Interviewer: One lysine stands out at this site, a positive charge on a helix lined with methionine, leucine and phenylalanine. It belongs to a DUF4878 domain-containing protein from Acidithiobacillus, and the binder is a nanobody.

The target sequence, possibly a single domain: MKSARKTVAAAAVVLALGGCSVSPNASPDASVQAYVQDLIAQDYKGLNRVLYLGPKSEYSAADYQSMDQKLEAFSRGLAAKVAAHGGLERVKILNVQKEKQDDQEVARVTFVLIGKDGKQVDVPSTLVTIHTKEGWKVNPMAS

The starting nanobody: EVQLVESGGGLVQAGGSLRLSCVASGITSRISTYAWYRQPPGNERDWVATIFLNFTEYADSVKGRFTVSRDNAKNTLYLQMNSLEPEDTATYYCWDEDRKIWGQGTLVTVSS

Predicted starting complex, target first:
């Protein structure tokens, strides 16, 4: 059922020599990059590491059973848009605006996807990220 | 278990705005897929908008005029309707796709 990964390798490439690889939870922009890359790659274990949905006690087992299926549906659409541009070249971060909500650090990350054809895949998007005890994660239910 | 109650419908002039609310009671599901549907008088229910997490989709007939959103703290789904047209006259229903539950509906009448 799972289709072959088409865009993961290009999007996941980090300039390693002379630098350090960045944990997906190390910063707001790292969490957004990992979130987008994992969506396109349909890597749901990776998504779980960077996705914040609030306290786990607020969800039923049925909620979690359907999560992968729903994320798969959305990721197919995004993956198709990226594939129309030859795959993902990079996630270009346009702005990171840090703020504090309810004694928690949050950051709004504005970004655009660049395809391998050098063109923008879609209009710029903004995601809210939150600093948890496990590091930065994307909170897709915040606005 | 879960009940959905719509409100905010009423009579409005063409060009006007309304905001519909859908309050979920019972066991909350912040990660359910929710949708708005509408049923014009004498017609079938038509899909209007869907929301899952921060992802939204809209029927072509309402794009740019309607916005679906949610407030998870209040367990409330919203439909902001702008630039209303007489063709938007319908009973509007909230739908929980995961649980297959409809609300009872709220009537919107747009006069010319």
């Amino acid at each position: 059922m799972k289709s072959a990964r088409k865009t993961v390798a290009a999007a996941a490439v980090v300039l390693a020599l002379g630098g350090c690889s960045v944990s997906p939870n190390a910063s707001p922009d790292a969490s957004v990059q990992a979130y987008v890359q994992d969506l396109i790659a349909q890597d749901y274990k990776g998504l779980n590491r960077v996705l914040y949905l609030g306290p786990k006690s607020e969800y039923s087992a049925a909620d979690y059973q359907s999560m992968d299926q729903k994320l798969e549906a959305f990721s197919r659409g995004l993956a198709a848009k990226v594939a129309a541009h030859g795959g993902l070249e990079r996630v270009k971060i346009l702005n990171v605006q840090k703020e504090k909500q309810d004694d928690q650090e949050v950051a709004r990350v504005t970004f655009v996807l660049i395809g391998k054809d050098g063109k923008q895949v879609d209009v710029p998007s903004t995601l809210v990220t939150i600093h948890t005890k496990e590091g930065w994660k994307v909170n897709p239910m915040a606005s | 278990e879960v009940q959905l109650v719509e409100s905010g419908g009423g009579l409005v002039q063409a060009g006007g705005s309304l905001r519909l609310s859908c309050v979920a009671s019972g066991i909350t599901s912040r990660i359910s897929t929710y949708a708005w549907y509408r049923q014009p008088p004498g017609n079938e229910r038509d899909w209007v908008a869907t929301i899952f997490l921060n992802f939204t989709e809209y029927a072509d007939s309402v794009k740019g005029r309607f916005t679906v959103s949610r407030d998870n703290a209040k367990n409330t789904l919203y439909l902001q309707m702008n630039s209303l047209e007489p063709e938007d006259t319908a009973t509007y229903y909230c739908w929980d796709e995961d649980r297959k539950i409809w609300g009872q509906g709220t009537l919107v009448t747009v006069s010319s």

Designer: That is the target's Lys70, numbering straight along each chain rather than by an antibody scheme. Every structure and outcome here is a computed prediction, with no assay behind it. Each step makes swaps in the binder and is compared with the reference, the best design so far.

Interviewer: We begin with isoleucine 31 to tyrosine in CDR1 and arginine 99 to serine in CDR3. What do the original residues touch?

Designer: Ile31 rests against the target's Tyr59, Asp63 and Met67, and its backbone hydrogen-bonds to Lys70. Arg99 has no lasting contact. The pair scores below the reference. No reliable pose emerges, so neither swap can be singled out.

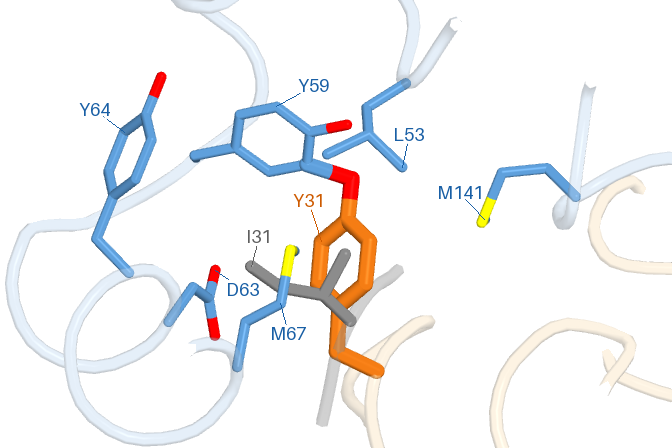
Isoleucine 31 (gray) to tyrosine (orange), with target residues in blue, including Tyr59, Asp63 and Met67. These views use one predicted model apiece and draw its polar contacts as dashes; the text counts only contacts that most of the models share.

Interviewer: What about phenylalanine 52 to leucine, in CDR2?

Designer: Phe52 lies on the target's Met67, Lys70 and Leu71. This swap is predicted to destabilize the complex, and the binder's placement becomes uncertain. Leucine is still hydrophobic, so the helix probably needs the broader, flat ring.

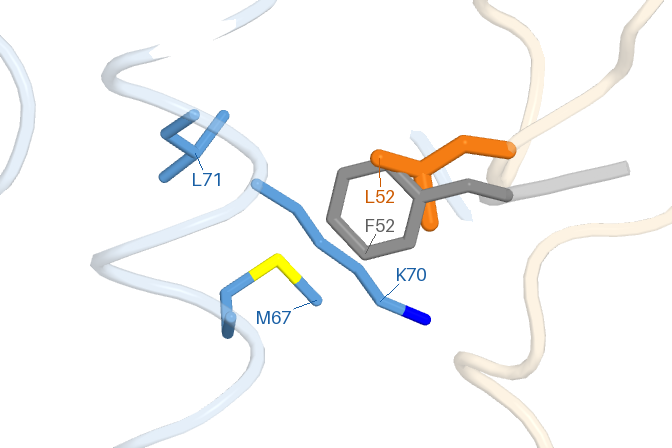
Phenylalanine 52 to leucine, beside target Met67, Lys70 and Leu71.

Interviewer: And leucine 53 to glutamate with phenylalanine 55 to leucine?

Designer: The binder's Leu53 touches target Pro140 and Met141, while Phe55 meets Phe74. The design ranks far lower, with no dependable pose. Burying a charge against a nonpolar loop could be costly, as could losing an aromatic partner for Phe74.

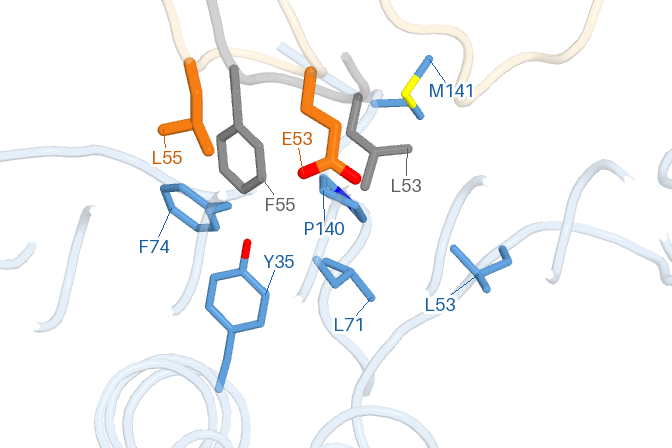
Leucine 53 to glutamate and phenylalanine 55 to leucine, near target Phe74, Pro140 and Met141.

Interviewer: Suppose we take threonine 28 to isoleucine and isoleucine 31 to leucine.

Designer: Thr28 has no steady partner, and Ile31 sits on target Tyr59, Asp63 and Met67. The result is about level with the reference, which stays. Ile28 finds no partner either, while Leu31 keeps the old contacts and adds target Tyr64. The two isomers seem to do much the same job.

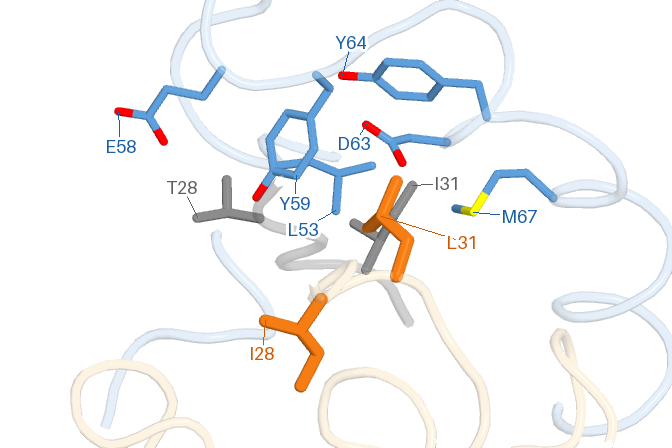
Isoleucine 31 to leucine and threonine 28 to isoleucine, near target Glu58, Tyr59, Tyr64 and Met67.

Interviewer: How does serine 32 to phenylalanine fare?

Designer: Ser32, in CDR1, only grazes target Lys70. The swap is predicted to stabilize the complex and becomes the reference. The ring nestles among the target's Leu53, Tyr59, Asp63, Met67 and Met141, taking over the surface that Ile31 now leaves. It likely fills a largely nonpolar hollow that serine is too small to reach. The binder's Glu97 also gains a salt bridge to Lys70.

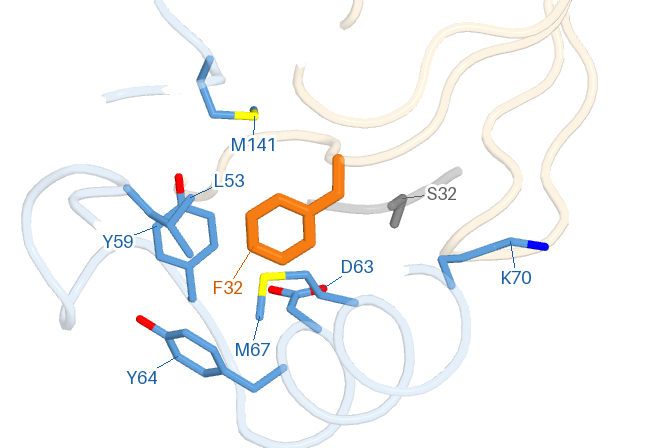
Serine 32 to phenylalanine, among target Leu53, Tyr59, Asp63, Met67 and Met141.

Interviewer: Then phenylalanine 32 to leucine together with phenylalanine 52 to leucine?

Designer: Phe32 occupies that hollow, and Phe52 now covers target Met67, Lys70, Leu71 and Phe74. This scores far below the reference and yields no trustworthy pose. Leu52 is already unfavorable alone, so the cost of Leu32 is unclear.

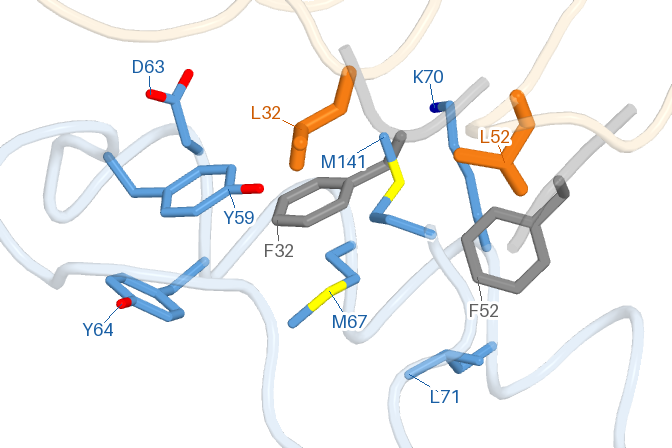
Phenylalanines 32 and 52 to leucine, with target Tyr59, Met67, Lys70 and Leu71.

Interviewer: What happens with threonine 33 to glutamate?

Designer: Thr33, in CDR1, leans on target Lys70. The ranking hardly moves, and the swap is not kept. Glu33 forms a salt bridge to the lysine, as does the binder's Asp98, but Glu97 loses its own. The acids may simply be trading places around one charge.

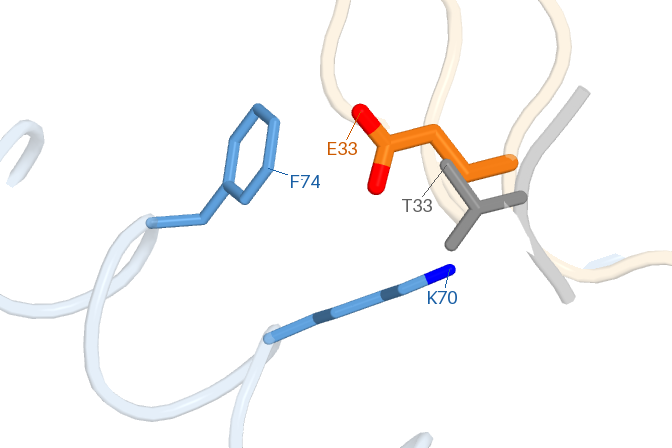
Threonine 33 to glutamate, beside target Lys70 and Phe74.

Interviewer: And glutamate 57 to aspartate, in CDR2?

Designer: Glu57 lies against target Phe74. With aspartate the design ranks lower. The shorter side chain loses that contact, and the binder's Asn54 loses its hydrogen bond to target Tyr35. Since the charge is unchanged, reach probably matters.

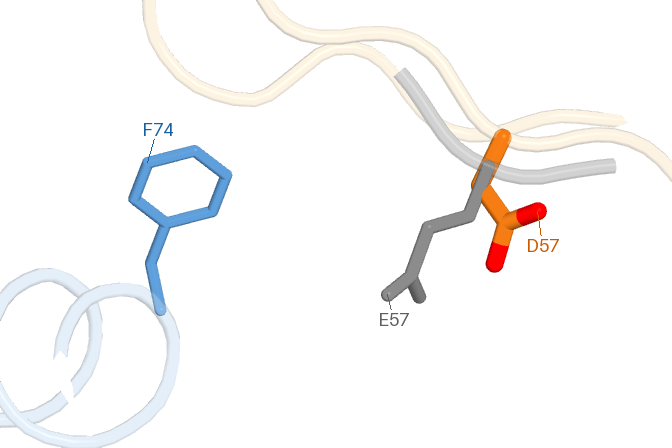
Glutamate 57 to aspartate, next to target Phe74.

Interviewer: Where does isoleucine 31 to phenylalanine lead?

Designer: In this reference, Ile31 just brushes target Met141. The prediction is a less stable complex. Phe31 claims target Tyr59, Asp63 and Met67, the pose shifts, and Phe32 comes off the target's Leu53, Tyr59 and Asp63. In this setting, the neighboring rings appear to compete for one surface.

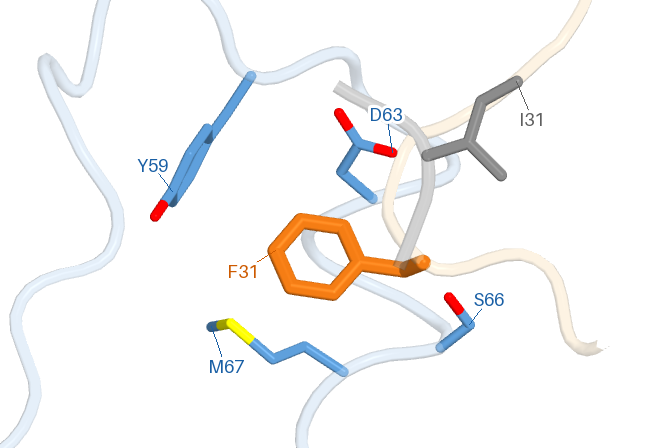
Isoleucine 31 to phenylalanine, near target Tyr59, Asp63 and Met67.

Interviewer: Take serine 29 to arginine with asparagine 54 to serine.

Designer: Ser29 touches target Glu58 and Tyr59 and hydrogen-bonds to Asp63. Asn54 hydrogen-bonds to target Tyr35, contacts Leu127 and Pro140, and pairs with the proline's backbone. The design scores above the reference, so both swaps carry forward. Arg29 lies along target Glu58, Tyr59 and Ser60, while Ser54 retains only the Tyr35 bond. A positive charge plausibly suits that acidic stretch, though either swap could be responsible.

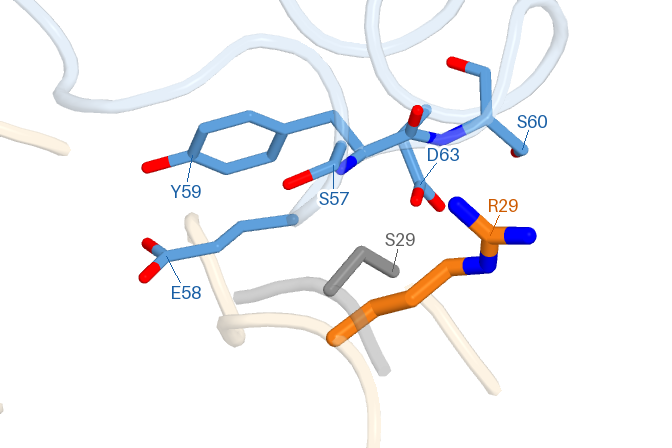
Serine 29 to arginine, along target Glu58, Tyr59, Ser60 and Asp63.

Interviewer: What of leucine 53 to alanine and phenylalanine 55 to isoleucine?

Designer: The binder's Leu53 spans target Met67, Pro140 and Met141, and Phe55 touches Leu39 and Phe74. Together the swaps are predicted to destabilize the complex greatly. Ala53 reaches only Pro140, and Ile55 only Phe74. Shrinking both probably leaves hydrophobic surface uncovered.

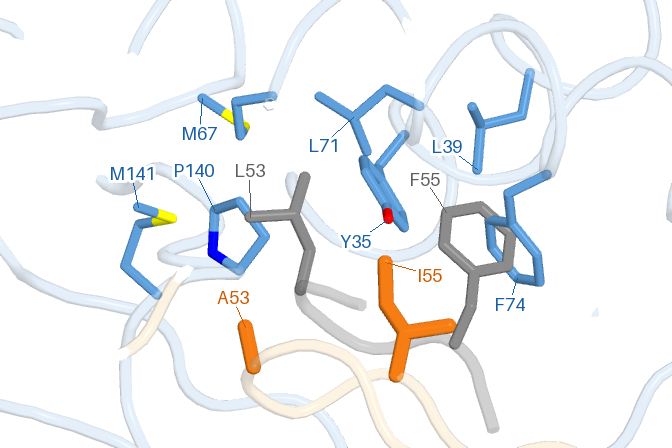
Leucine 53 to alanine and phenylalanine 55 to isoleucine, with target Leu39, Met67, Phe74 and Pro140.

Interviewer: How about serine 54 to asparagine with phenylalanine 55 to arginine?

Designer: Ser54 hydrogen-bonds to target Tyr35, and Phe55 rests on Leu39 and Phe74. This one ranks lower. Asn54 engages Pro140 instead of Tyr35, Arg55 keeps only Phe74, and the binder's Phe52 and Glu57 slip off that ring. A charge may fit this oily patch poorly, but the two effects are entangled.

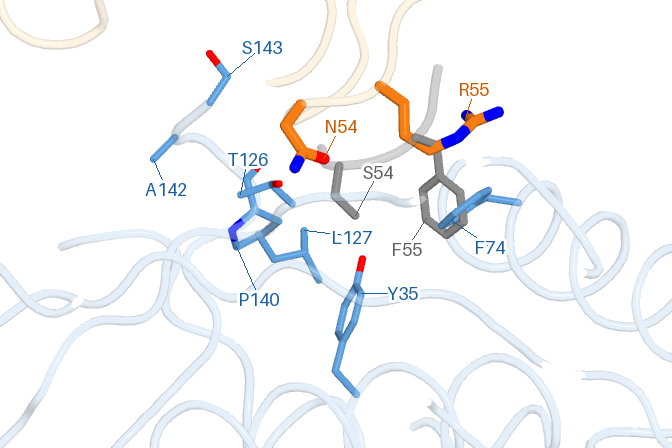
Serine 54 to asparagine and phenylalanine 55 to arginine, near target Tyr35, Phe74 and Pro140.

Interviewer: And threonine 28 to aspartate plus glutamate 57 to tyrosine?

Designer: Thr28 skims target Glu58, and Glu57 sits against Phe74. The pair falls far below the reference. Asp28 holds no contact, Tyr57 hardly meets Phe74, and Phe52 loses it too. Aspartate might be repelled by Glu58, or tyrosine might fit badly, but the contacts don't explain so large a drop.

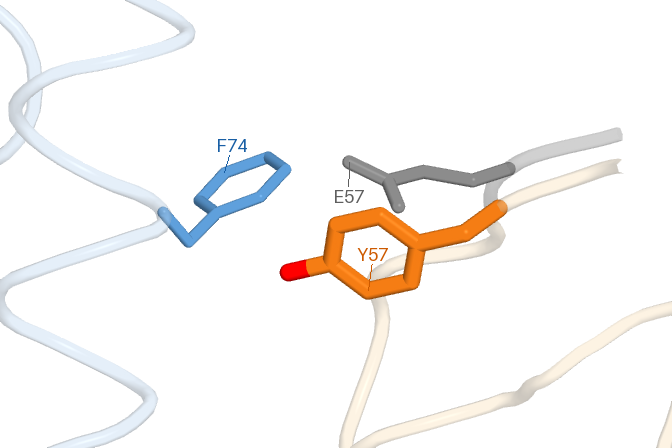
Glutamate 57 to tyrosine, beside target Phe74.

Interviewer: What comes of threonine 33 to glutamate alongside glutamate 97 to glycine?

Designer: Thr33 and the CDR3 residue Glu97 both touch target Lys70. The combination ranks higher and is the new reference. Glu33 and Asp98 form salt bridges to the lysine, and the Gly97 backbone hydrogen-bonds to it. Glu33 alone makes little difference in the earlier background, so removing Glu97 may relieve crowding among the acids.

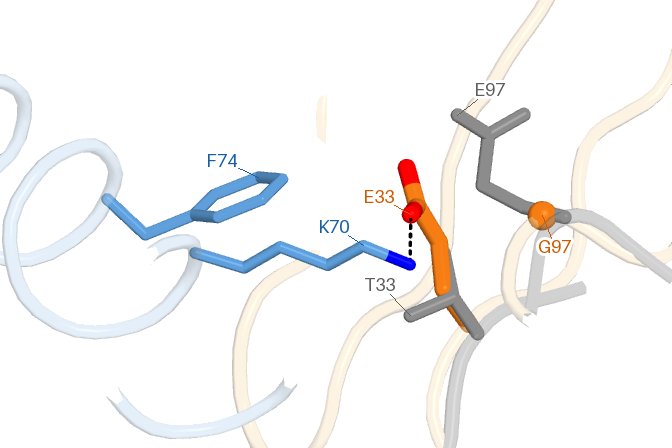
Threonine 33 to glutamate and glutamate 97 to glycine, with target Lys70 and Phe74.

Interviewer: Now consider arginine 30 to leucine, isoleucine 31 to phenylalanine and leucine 53 to methionine.

Designer: Arg30 has a salt bridge to target Glu58 and touches Tyr59. Ile31 grazes Met141, and the binder's Leu53 contacts Met67 and Pro140. The trio is predicted to stabilize the complex, and all are kept.

Leu30 hydrogen-bonds through its backbone to Tyr59, and Arg29 takes over Glu58 while releasing Asp63. Phe31 lies on Tyr59 and Asp63, this time with Phe32 staying put and gaining target Tyr64. Met53 reaches the target's Leu51, Met67, Pro140 and Met141, perhaps because it is long and flexible. No swap can be credited alone, and Phe31 seems to depend on its surroundings.

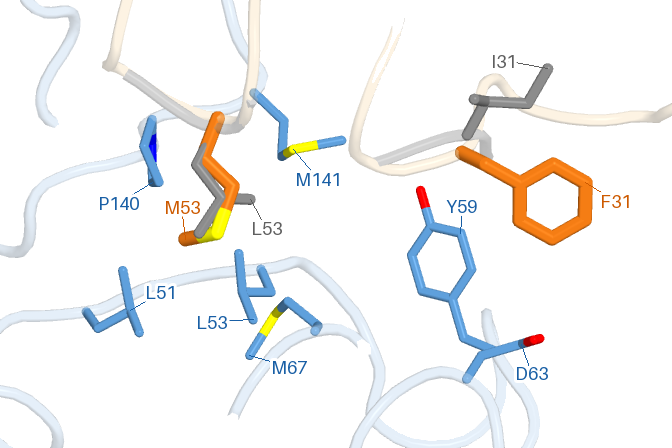
Leucine 53 to methionine and isoleucine 31 to phenylalanine, among target Leu51, Tyr59, Asp63, Met67 and Met141.

Interviewer: What about arginine 29 to serine, phenylalanine 31 to leucine and serine 54 to phenylalanine?

Designer: Arg29 holds target Glu58 by a salt bridge and a bond to its backbone, and touches Tyr59. Phe31 covers Tyr59 and Asp63, while Ser54 bonds to Tyr35 and touches Pro140. The variant scores far below the reference. Ser29 scarcely reaches Glu58, Leu31 keeps the same partners, and Phe54 meets target Tyr35, Leu39 and Leu127 without the hydrogen bond. The lost polar links may outweigh the added packing.

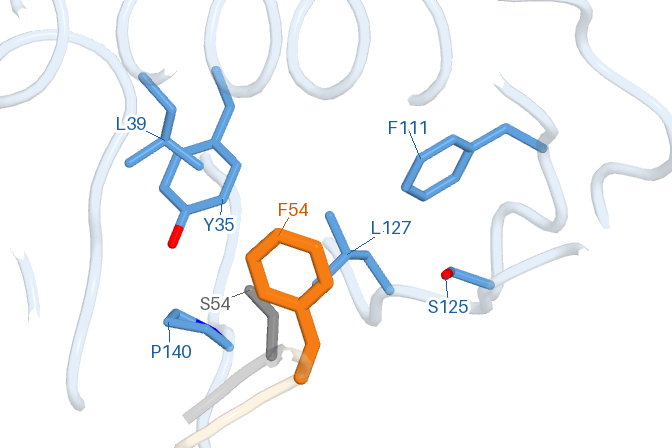
Serine 54 to phenylalanine, near target Tyr35, Leu39, Leu127 and Pro140.

Interviewer: And phenylalanine 32 to threonine with phenylalanine 52 to leucine?

Designer: Phe32 contacts target Tyr59, Asp63, Tyr64, Met67 and Met141, and Phe52 covers Met67, Lys70, Leu71 and Phe74. The design ranks much lower, and no convincing pose remains. Losing both rings probably strips out the core of the interface.

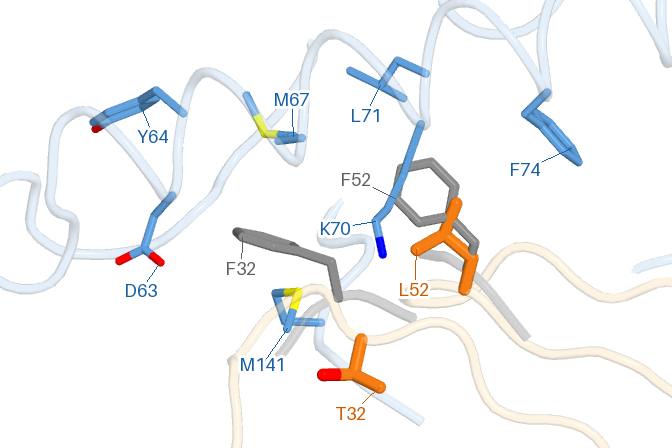
Phenylalanine 32 to threonine and phenylalanine 52 to leucine, with target Tyr64, Met67, Leu71 and Phe74.

Interviewer: Which design comes out best overall?

Designer: The current reference, carrying Arg29, Leu30, Phe31, Phe32, Glu33, Met53, Ser54 and Gly97. It ranks far higher than the start, and its interface is predicted with confidence.

Its sequence is: EVQLVESGGGLVQAGGSLRLSCVASGITRLFFEYAWYRQPPGNERDWVATIFMSFTEYADSVKGRFTVSRDNAKNTLYLQMNSLEPEDTATYYCWDGDRKIWGQGTLVTVSS

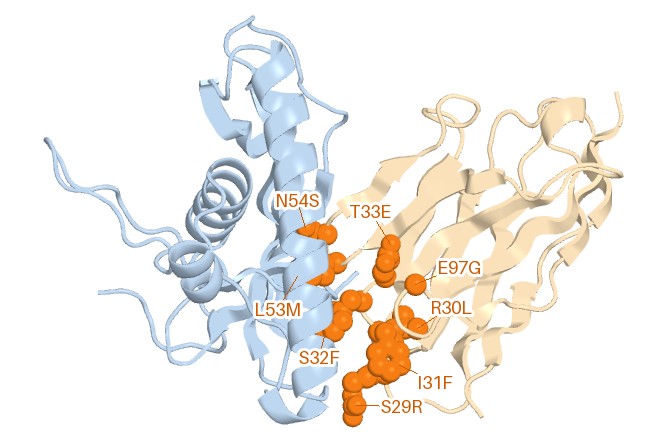
The whole final complex, target pale blue and binder pale orange, with side chains that differ from the start as orange spheres.

Interviewer: So what does this target want from a binder?

Designer: The predictions favor an aromatic core. The binder's Phe32 fills the hollow by target Tyr59, Tyr64, Met67 and Met141, and Phe52 covers the helix from Met67 to Phe74. Single swaps support both. Phe55 extends the cover to target Leu39 and Leu78, and a long hydrophobic residue at binder position 53 reaches the Pro140 and Met141 loop, though those are only changed in combinations.

Around that core, they favor arginine at 29 facing target Glu58, a small hydrogen-bonding residue at 54 for Tyr35, and glutamate at 57 against Phe74. Target Lys70 is best met by Glu33 and Asp98, with glycine at 97.

They disfavor smaller or charged replacements in the core, a shorter side chain at 57, and bulk at 31 when it displaces Phe32.